Nanobody variants against an archaeal protein kinase

The target is a serine/threonine protein kinase from a Thermoprotei archaeon.

Target sequence: MKINVAKWAKALCYPRCSEEELKARLRELEKLGVEELLEEGRSSIDGLKVLGKGCVGVVVVAVARGAKLALKARRTDADRESLLREAEMLKVANSLGIGPRLIGATRNFLATELIEGEVIEEWFQCNPDASELIRVMRELLWQCFKLDQAGLDHGELSRAGRHILVSKSGAPVIVDFESASLHRKPRNVTSLCQYFLIRGRAAERVVEALGLSDEDKRRVLRLLRDYKRGASEASLKALLRGLKLT

Starting nanobody: EVQLLESGGGEVQPGGSLRLSCAASGFTISNYNMSWYRQAPGKQREWVSVITRNGATVYAESVKGRFTISRDNAKNTLYLQMSSLRAEDTAVYYCAKSGWGPGDDSGDDHLYWGQGTLVTVKP

Predicted starting complex, target first:
Amino acid sequence: MKINVAKWAKALCYPRCSEEELKARLRELEKLGVEELLEEGRSSIDGLKVLGKGCVGVVVVAVARGAKLALKARRTDADRESLLREAEMLKVANSLGIGPRLIGATRNFLATELIEGEVIEEWFQCNPDASELIRVMRELLWQCFKLDQAGLDHGELSRAGRHILVSKSGAPVIVDFESASLHRKPRNVTSLCQYFLIRGRAAERVVEALGLSDEDKRRVLRLLRDYKRGASEASLKALLRGLKLT
Amino acid sequence: EVQLLESGGGEVQPGGSLRLSCAASGFTISNYNMSWYRQAPGKQREWVSVITRNGATVYAESVKGRFTISRDNAKNTLYLQMSSLRAEDTAVYYCAKSGWGPGDDSGDDHLYWGQGTLVTVKP
């Protein structure tokens, strides 16, 4: 394992930890087969480039078994003691073909497939054409339907801007299952529709590109109410038609 | 009219095995996420395992590799196969139904509980 500990400690143990905890975390990385950490990403911690920093963790690029991966390090001030539950939620999503592939997890680290692309918020800023937007939205709604059918609620899709990546191949990938639950009523389709239709940059681009009138939006709200009652494939297809995604 | 009736608890030696059953009525178990929880004396009820509607299984770290959740949809029954039991597994075990499934417009997040079955692992 070729990790410059002095350089990476501030990300691996953010915001701080004891020497003992850092040693324990380094042993966890050895168990995951992590060989090195790479300085890549658009976020930073005191000049150190990282993929992202959130309330629960810091995400960096790592190399394990000769391949790049995304490595989430649990923050020492996080409201949870482990990333293992998030890993289990991701495993459920993966069984449906959803989310980045789970590579491995420990108490303090979650290793997943590295998705090269942009957060969907930034993708909308690039003004995708209508056909590209329709394809991405349709695929996302089908993914959310599968999550709803499996009873897995993501929990953050009403504010999906940084919880969905659009890969370089144009495929949308739902990420960040730290708030997910198998016990809450799944609201993935309805939350994503809120993100697409209710104020904000995404909603402006969607309404413009698809030509949605106020009447269209009112019809979609009725279709969402119908979807919430049954969550059937038929009700999803009606919703897709109302959104002009067919 | 949702009913969940747990059975199969009892006393067992450390390292032993038990199989818990939960007979469900008033709903079809395959339409819901079905879970096991447990509550040790003086402690809060904690999640043990879930089987999702599509058959995926998830386990608490403390029981992973030792417990297996399963269901028999024809008998409308949930199971928990427990092996390599330890003293810390001593608890009342509860079957739980999620509050929502397709065709159920209740929309609440409440779990529906059985009355529980006691598992005692002798010291």
């Amino acid at each position: 394992m070729k990790i410059n500990v002095a350089k990476w400690a501030k990300a691996l143990c953010y915001p701080r930890c004891s020497e003992e905890e850092l040693k324990a975390r380094l042993r966890e990385l050895e168990k995951l087969g992590v060989e090195e950490l790479l300085e890549e990403g658009r976020s930073s911690i005191d000049g150190l480039k990282v993929l992202g920093k959130g309330c629960v963790g810091v995400v960096v690029v790592a190399v394990a078994r000769g391949a790049k991966l995304a490595l989430k390090a649990r923050r020492t001030d996080a409201d949870r003691e482990s990333l293992l539950r998030e890993a289990e939620m991701l495993k459920v999503a993966n069984s449906l073909g959803i989310g980045p592939r789970l590579i491995g997890a420990t108490r303090n680290f979650l290793a997943t497939e590295l998705i090269e692309g942009e957060v969907i918020e930034e993708w909308f800023q690039c003004n995708p054409d209508a056909s590209e937007l329709i394809r991405v939205m349709r695929e996302l709604l089908w993914q959310c339907f599968k999550l709803d059918q499996a009873g897995l609620d993501h929990g953050e899709l009403s504010r999906a801007g940084r919880h969905i990546l659009v890969s370089k191949s144009g495929a949308p990938v739902i990420v960040d299952f730290e708030s997910a639950s198998l016990h809450r009523k799944p609201r993935n389709v309805t939350s994503l529709c809120q993100y697409f239709l209710i104020r904000g940059r995404a909603a402006e681009r969607v309404v413009e590109a698809l030509g949605l009138s106020d009447e269209d939006k009112r019809r979609v709200l009725r279709l969402l109410r119908d979807y919430k009652r049954g969550a059937s494939e038929a009700s999803l297809k009606a919703l897709l038609r109302g959104l002009k995604l067919t | 009219e949702v009913q969940l009736l747990e059975s199969g608890g009892g006393e067992v030696q450390p390292g032993g095995s038990l199989r818990l059953s939960c007979a469900a009525s008033g709903f079809t178990i395959s339409n819901y996420n079905m879970s096991w929880y447990r509550q040790a004396p003086g402690k809060q009820r904690e999640w043990v395992s879930v089987i999702t509607r599509n058959g995926a299984t998830v386990y608490a770290e403390s029981v992973k590799g030792r417990f297996t959740i399963s269901r028999d949809n024809a008998k409308n029954t949930l199971y928990l196969q427990m092996s390599s039991l330890r003293a810390e597994d001593t608890a009342v075990y509860y079957c739980a139904k999620s509050g929502w499934g397709p065709g159920d417009d209740s929309g609440d997040d409440h779990l529906y509980w059985g009355q529980g079955t006691l598992v005692t692992v002798k010291p």

All structures and outcomes described here are computed predictions, unverified by measurement.

The first variant combines R53->N, N54->T and D104->I, and its predicted effect on binding is strongly unfavorable. In the template, the best design so far, R53 of CDR2 hydrogen-bonds to the backbone of target Q149, N54 grazes target L96 and A150, and D104 of CDR3 has no steady partner. The variant cannot be placed reliably. Asparagine may be too short to replace the arginine, but the three changes cannot be separated.

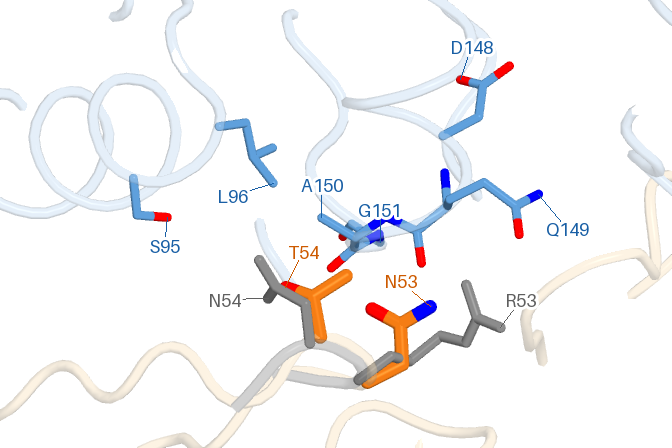
R53->N and N54->T, laid onto the template's pose near target S95, L96 and D148 to G151, with old side chains gray, new ones orange and target residues blue. The close-ups each come from a single predicted structure, whose polar contacts are dashed; the discussion ignores those that don't recur across predictions.

Under N33->Y, R53->L and P102->M, predicted affinity moves downward. Binder N33, in CDR1, normally hydrogen-bonds to the backbone of target G151 and L182, while P102 makes no lasting contact. The new pose is uncertain, but tyrosine may crowd that backbone, and a leucine side chain cannot donate arginine's hydrogen bond.

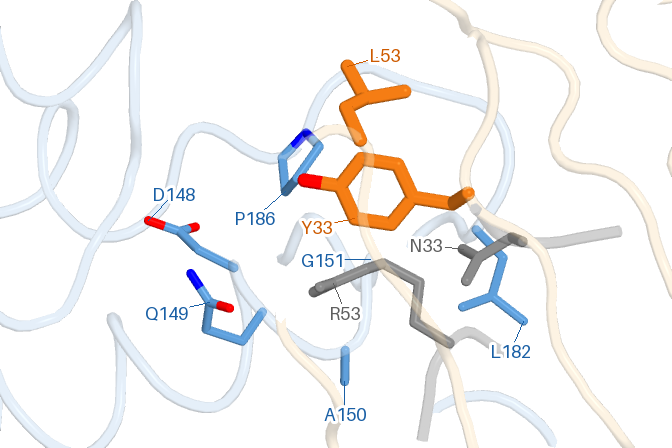
N33->Y and R53->L beside target Q149, G151 and L182.

With G107->W in CDR3, expected affinity roughly matches that of the template, which is retained. The glycine brushes target K185, whereas tryptophan rests against target R187. Binder N54 also settles against target A150, and binder W100 gains a backbone-to-backbone hydrogen bond with target H183. The contacts do not explain why these additions bring no benefit.

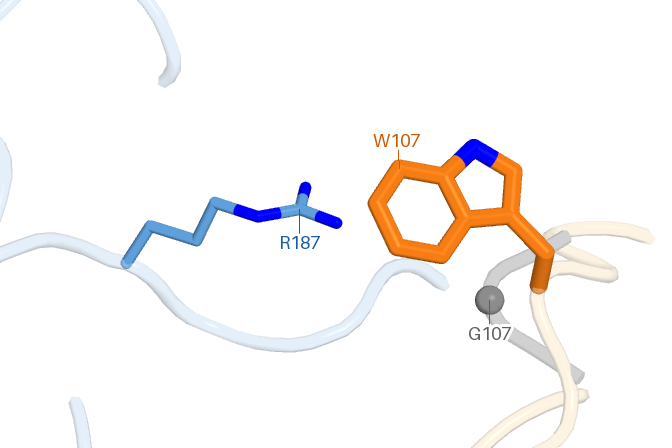
G107->W beside target R187, with the old binder laid onto the new pose.

G103->S yields a binder predicted to grip the target less firmly than the template does. This CDR3 glycine only skims target R229, and with serine no dependable pose emerges. The loop may need glycine's backbone freedom here.

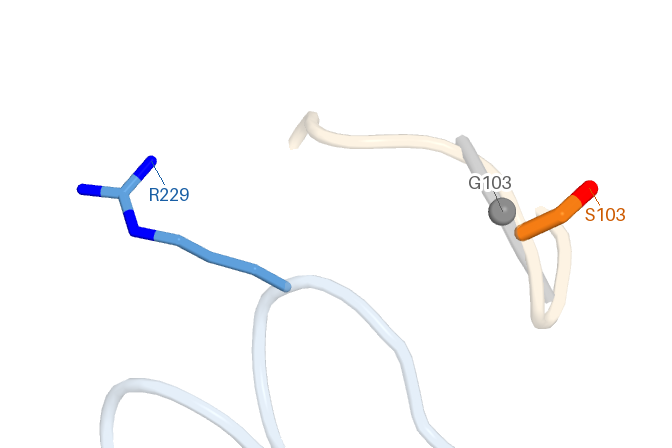
G103->S near target R229.

For N33->R with V50->Y, the computed verdict is strongly destabilizing for binding. Both original residues meet target L182, N33 at its backbone and V50, in CDR2, by packing. The variant has no clear placement, perhaps because the larger side chains cannot fit so close to the target.

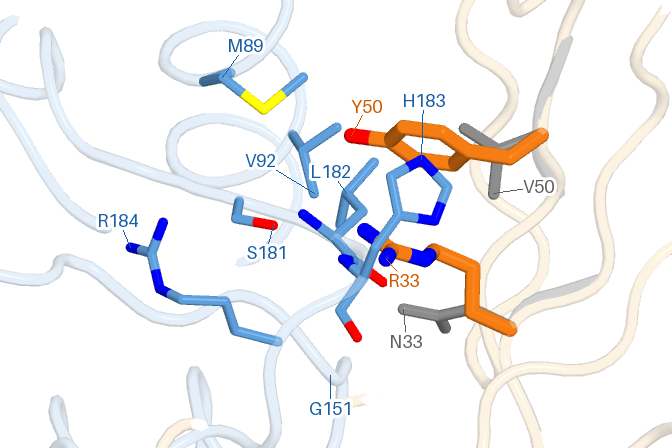
N33->R and V50->Y, laid onto the template's pose near target M89, V92, G151 and L182.

Pairing S35->T with V50->L has an unfavorable predicted effect. Binder S35, in CDR1, has no regular target contact, so one suspects that leucine overfills the space beside target L182. Without a reliable pose or separate changes, however, threonine could also be responsible.

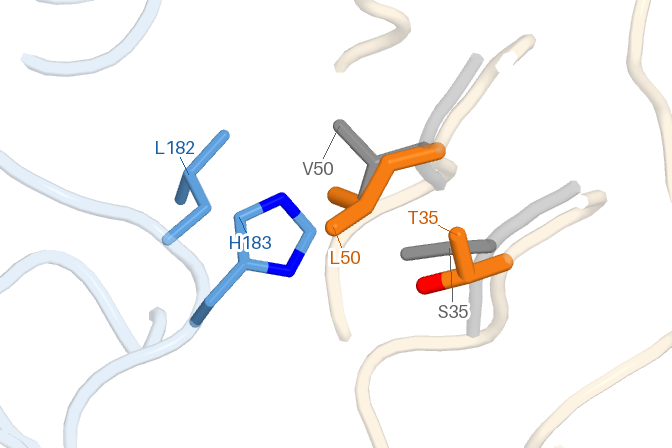
S35->T and V50->L with target L182 and H183.

Under T52->R, modelled affinity falls sharply. This CDR2 threonine lightly touches target V92 and A150, both nonpolar. The variant's pose is unresolved, but a long, charged side chain probably suits that small hydrophobic patch poorly.

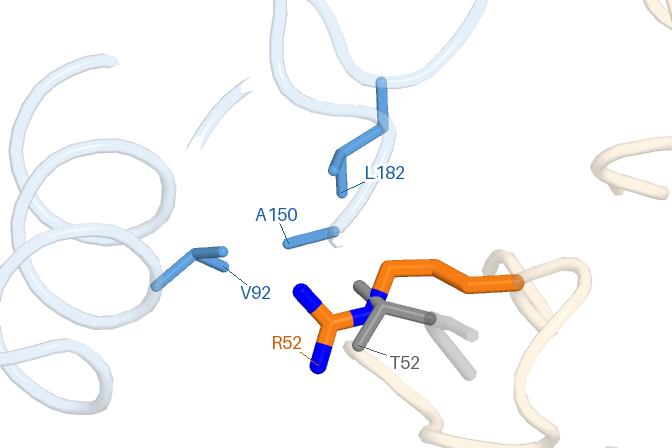
T52->R beside target V92, A150 and L182.

With R53->I and W100->Y on the binder, predicted affinity is greatly decreased relative to the template. W100, in CDR3, normally lies against target K185 and P186. Tyrosine offers less ring surface, and isoleucine cannot reproduce the hydrogen bond to target Q149. Either could explain why the variant finds no convincing position.

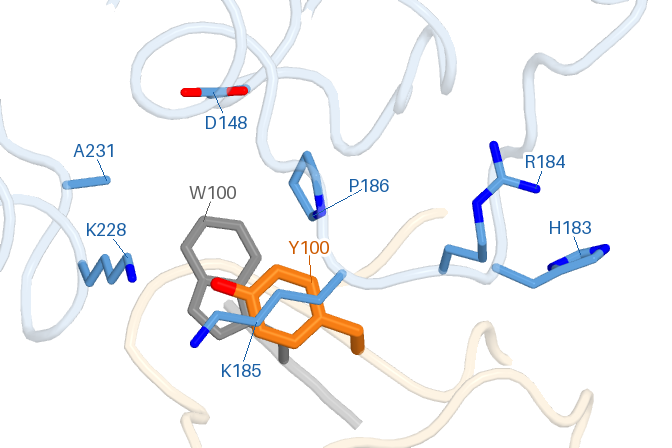
W100->Y near target H183, R184, K185 and P186.

D105->T gives a binder expected to hold the target about as firmly as the template, which stays. The CDR3 aspartate has no steady partner, and threonine just reaches target R229. Binder D109 gains a salt bridge to target R187, without evident benefit.

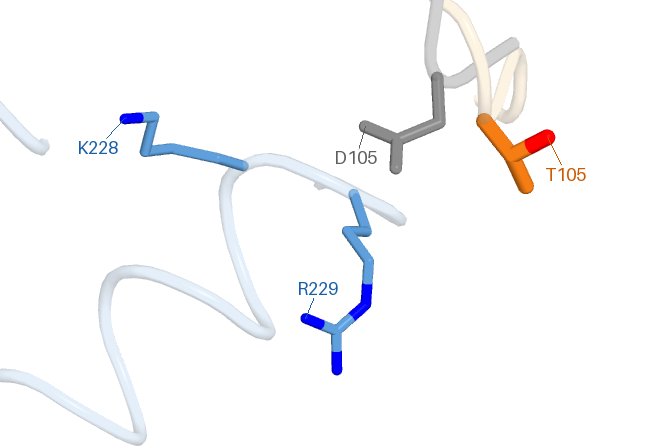
D105->T near target K228 and R229.

For T52->V, D105->W and S106->D together, the predicted verdict is stabilizing for binding, and this variant becomes the template. V52 nestles against target V92, A150 and L182; exchanging threonine's hydroxyl for a methyl plausibly suits that patch without adding bulk. W105 spreads across target D148, K185, P186, R229, G230 and A231, and its backbone hydrogen-bonds to K185. Its broad ring apparently covers surface that aspartate and threonine cannot. D106 only grazes target K185, where serine had no steady contact. Elsewhere, binder W47 gains packing with target R85, and binder W100 with target G151. V52 and W105 look the likeliest contributors, though neither is tested alone.

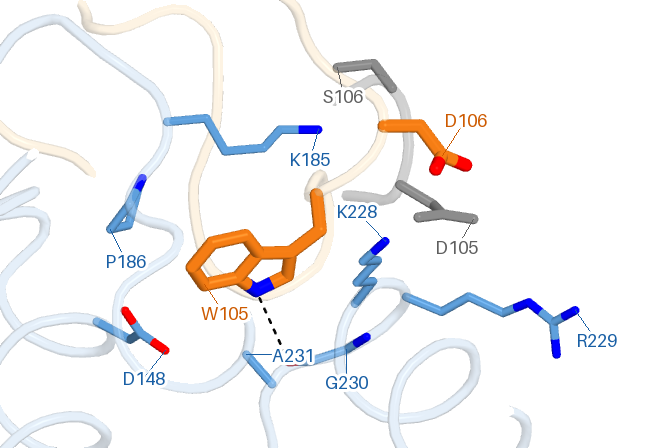
D105->W and S106->D with target D148, K185, P186 and K228 to A231.

A56->V, in CDR2, has a favorable predicted effect and is carried forward. Alanine brushes target S95, while valine also reaches target V92, and the salt bridge from binder D109 to target R187 appears. A little more nonpolar surface near this helix may help, although such light contacts explain the gain only weakly.

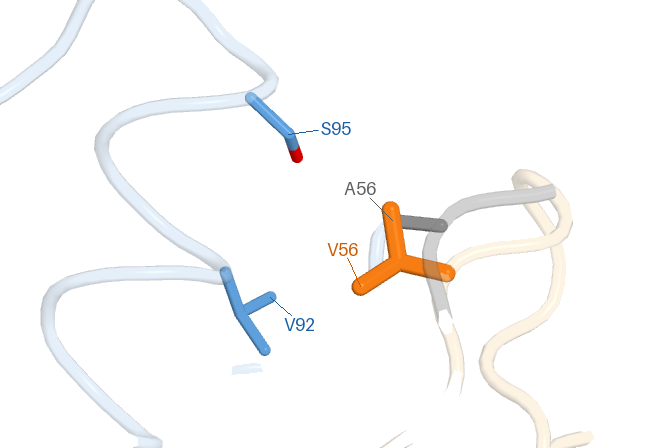
A56->V beside target V92 and S95.

Under V56->L, predicted affinity drops steeply. Leucine actually packs against target V92, which valine only skims, so the contacts do not account for the loss. Perhaps compact, beta-branched valine supplies more surface than alanine without disturbing the loop as leucine might.

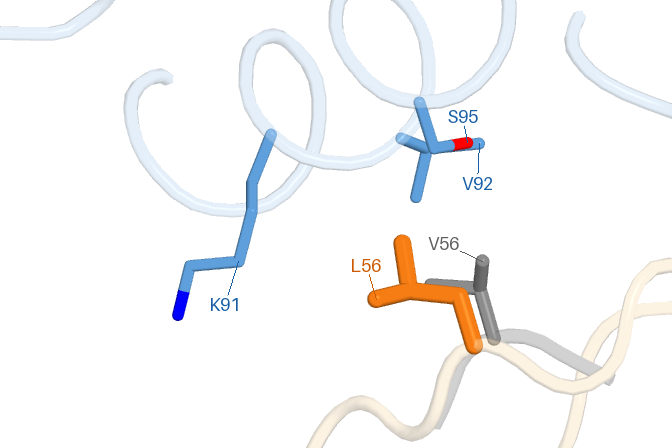
V56->L beside target K91, V92 and S95.

With N33->F, V52->I and V56->P, computed affinity is far below the template's, and the binder's placement becomes uncertain. Phenylalanine cannot keep N33's hydrogen bond to the backbone of target L182, isoleucine may overfill the patch that V52 occupies, and proline may distort CDR2.

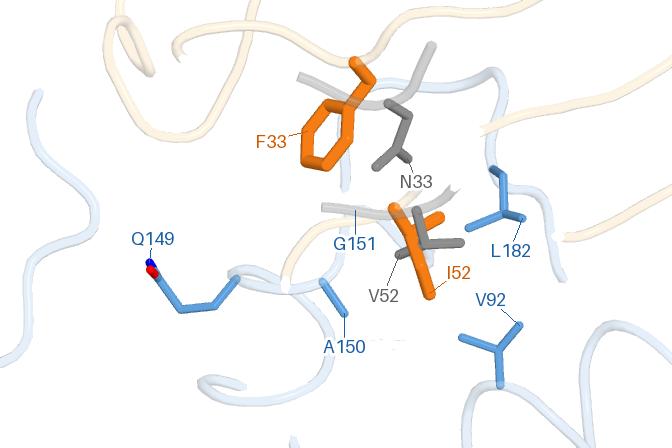
N33->F and V52->I near target V92, A150, G151 and L182.

V52->F with R53->T yields a binder predicted to grip far less firmly than the template. No trustworthy pose results. The ring may be too large for the space among target V92, A150 and L182, and threonine is probably too short to reach the backbone of target Q149.

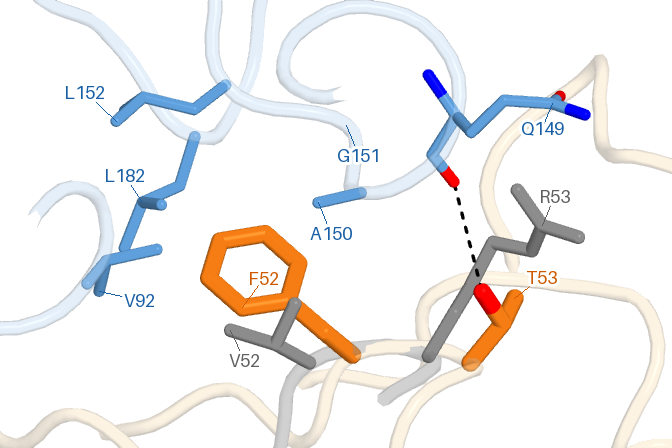
V52->F and R53->T near target V92, Q149, A150 and L182.

For D104->S with H110->P, the modelled verdict is stabilizing for binding, and both changes enter the template. Neither CDR3 position contacts the target steadily, before or after. Elsewhere, the backbone of binder T57 gains a hydrogen bond to target K91, while binder D109 loses its salt bridge to target R187. The benefit is presumably indirect, perhaps through a stiffer or less negatively charged loop.

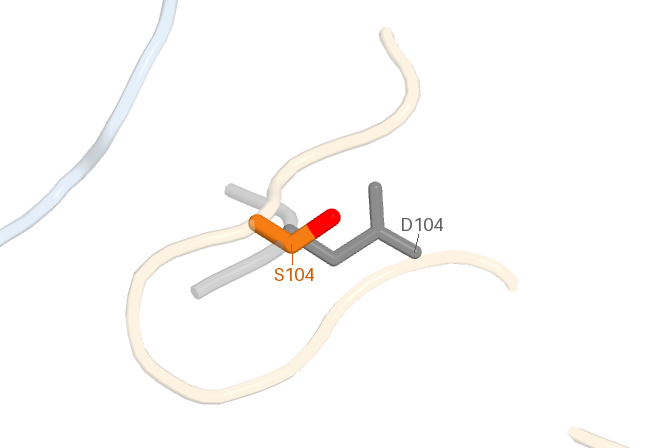
D104->S, with the old binder laid onto the new pose and no target residue near enough to draw.

The combination R53->T, W100->L and P102->E is predicted to be strongly unfavorable for binding. In this template, R53 hydrogen-bonds to both backbone and side chain of target Q149, W100 covers target R184, K185 and P186, and P102 has no steady partner. The variant lacks a settled pose, plausibly because two anchors shrink at once.

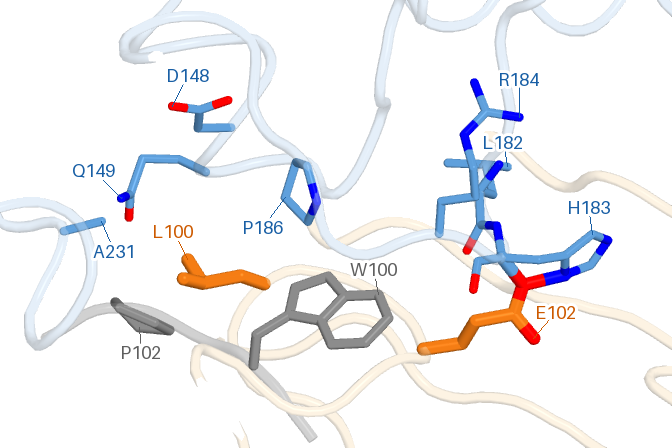
W100->L and P102->E with target D148, Q149, R184 and P186.

Under R53->L, T57->Y and G103->Y, expected affinity moves far downward, and the binder cannot be positioned with confidence. Leucine gives up arginine's bonds to target Q149. Binder T57 meets target K91 through its backbone, so tyrosine's effect there is unclear. Binder G103, which skims target G230, may again need to stay small and flexible.

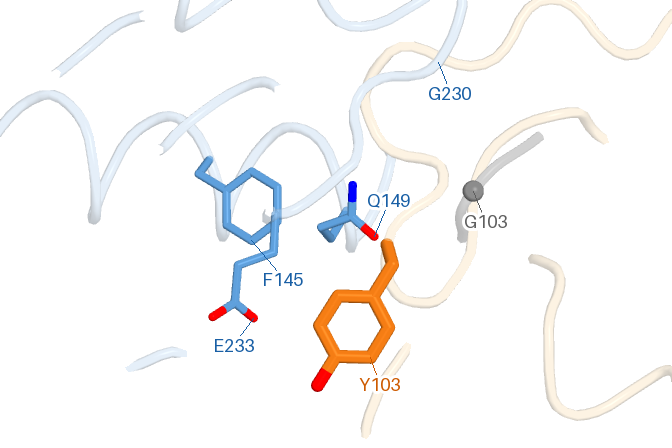
G103->Y, laid onto the template's pose near target F145, Q149, G230 and E233.

The best design overall carries T52->V, A56->V, D104->S, D105->W, S106->D and H110->P. It is predicted to bind far better than the starting nanobody, with a confidently modelled interface.

Final sequence: EVQLLESGGGEVQPGGSLRLSCAASGFTISNYNMSWYRQAPGKQREWVSVIVRNGVTVYAESVKGRFTISRDNAKNTLYLQMSSLRAEDTAVYYCAKSGWGPGSWDGDDPLYWGQGTLVTVKP

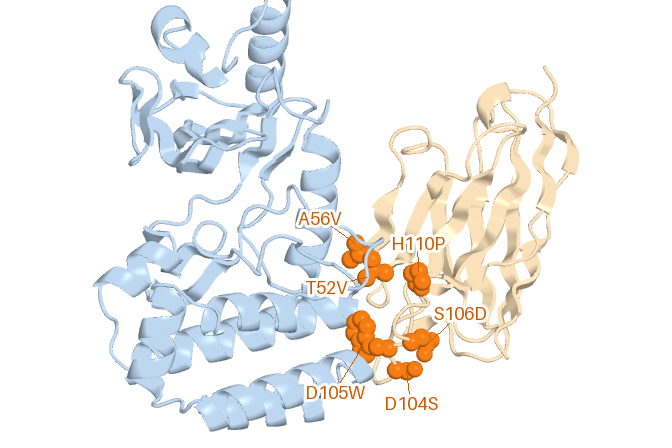
The final complex, with the target pale blue, the binder pale orange and side chains that differ from the start as orange spheres.

Against this target, the predictions favor compact nonpolar side chains in CDR2 and broad aromatic ones in CDR3. Binder V52 fits against target V92, A150 and L182, and V56 adds packing on target V92. Binder W100 covers target R184 to P186, while W105 lies across target D148, P186, G230 and A231 and hydrogen-bonds to the G230 backbone. Framework W47 rests on target H183.

Polar contacts complete the modelled interface. Binder R53 holds target Q149, N33 now bonds to the backbone of target A150, N54 to target S95, and the T57 backbone to target K91. Target E88 pairs with binder K64 and packs against binder V58.

The predictions argue for keeping binder N33, V50, R53 and W100, though each is only ever replaced alongside other changes, and for retaining glycine at 103. They disfavor bulk or charge at 52 and leucine at 56, and show no consistent reward for reaching target R187.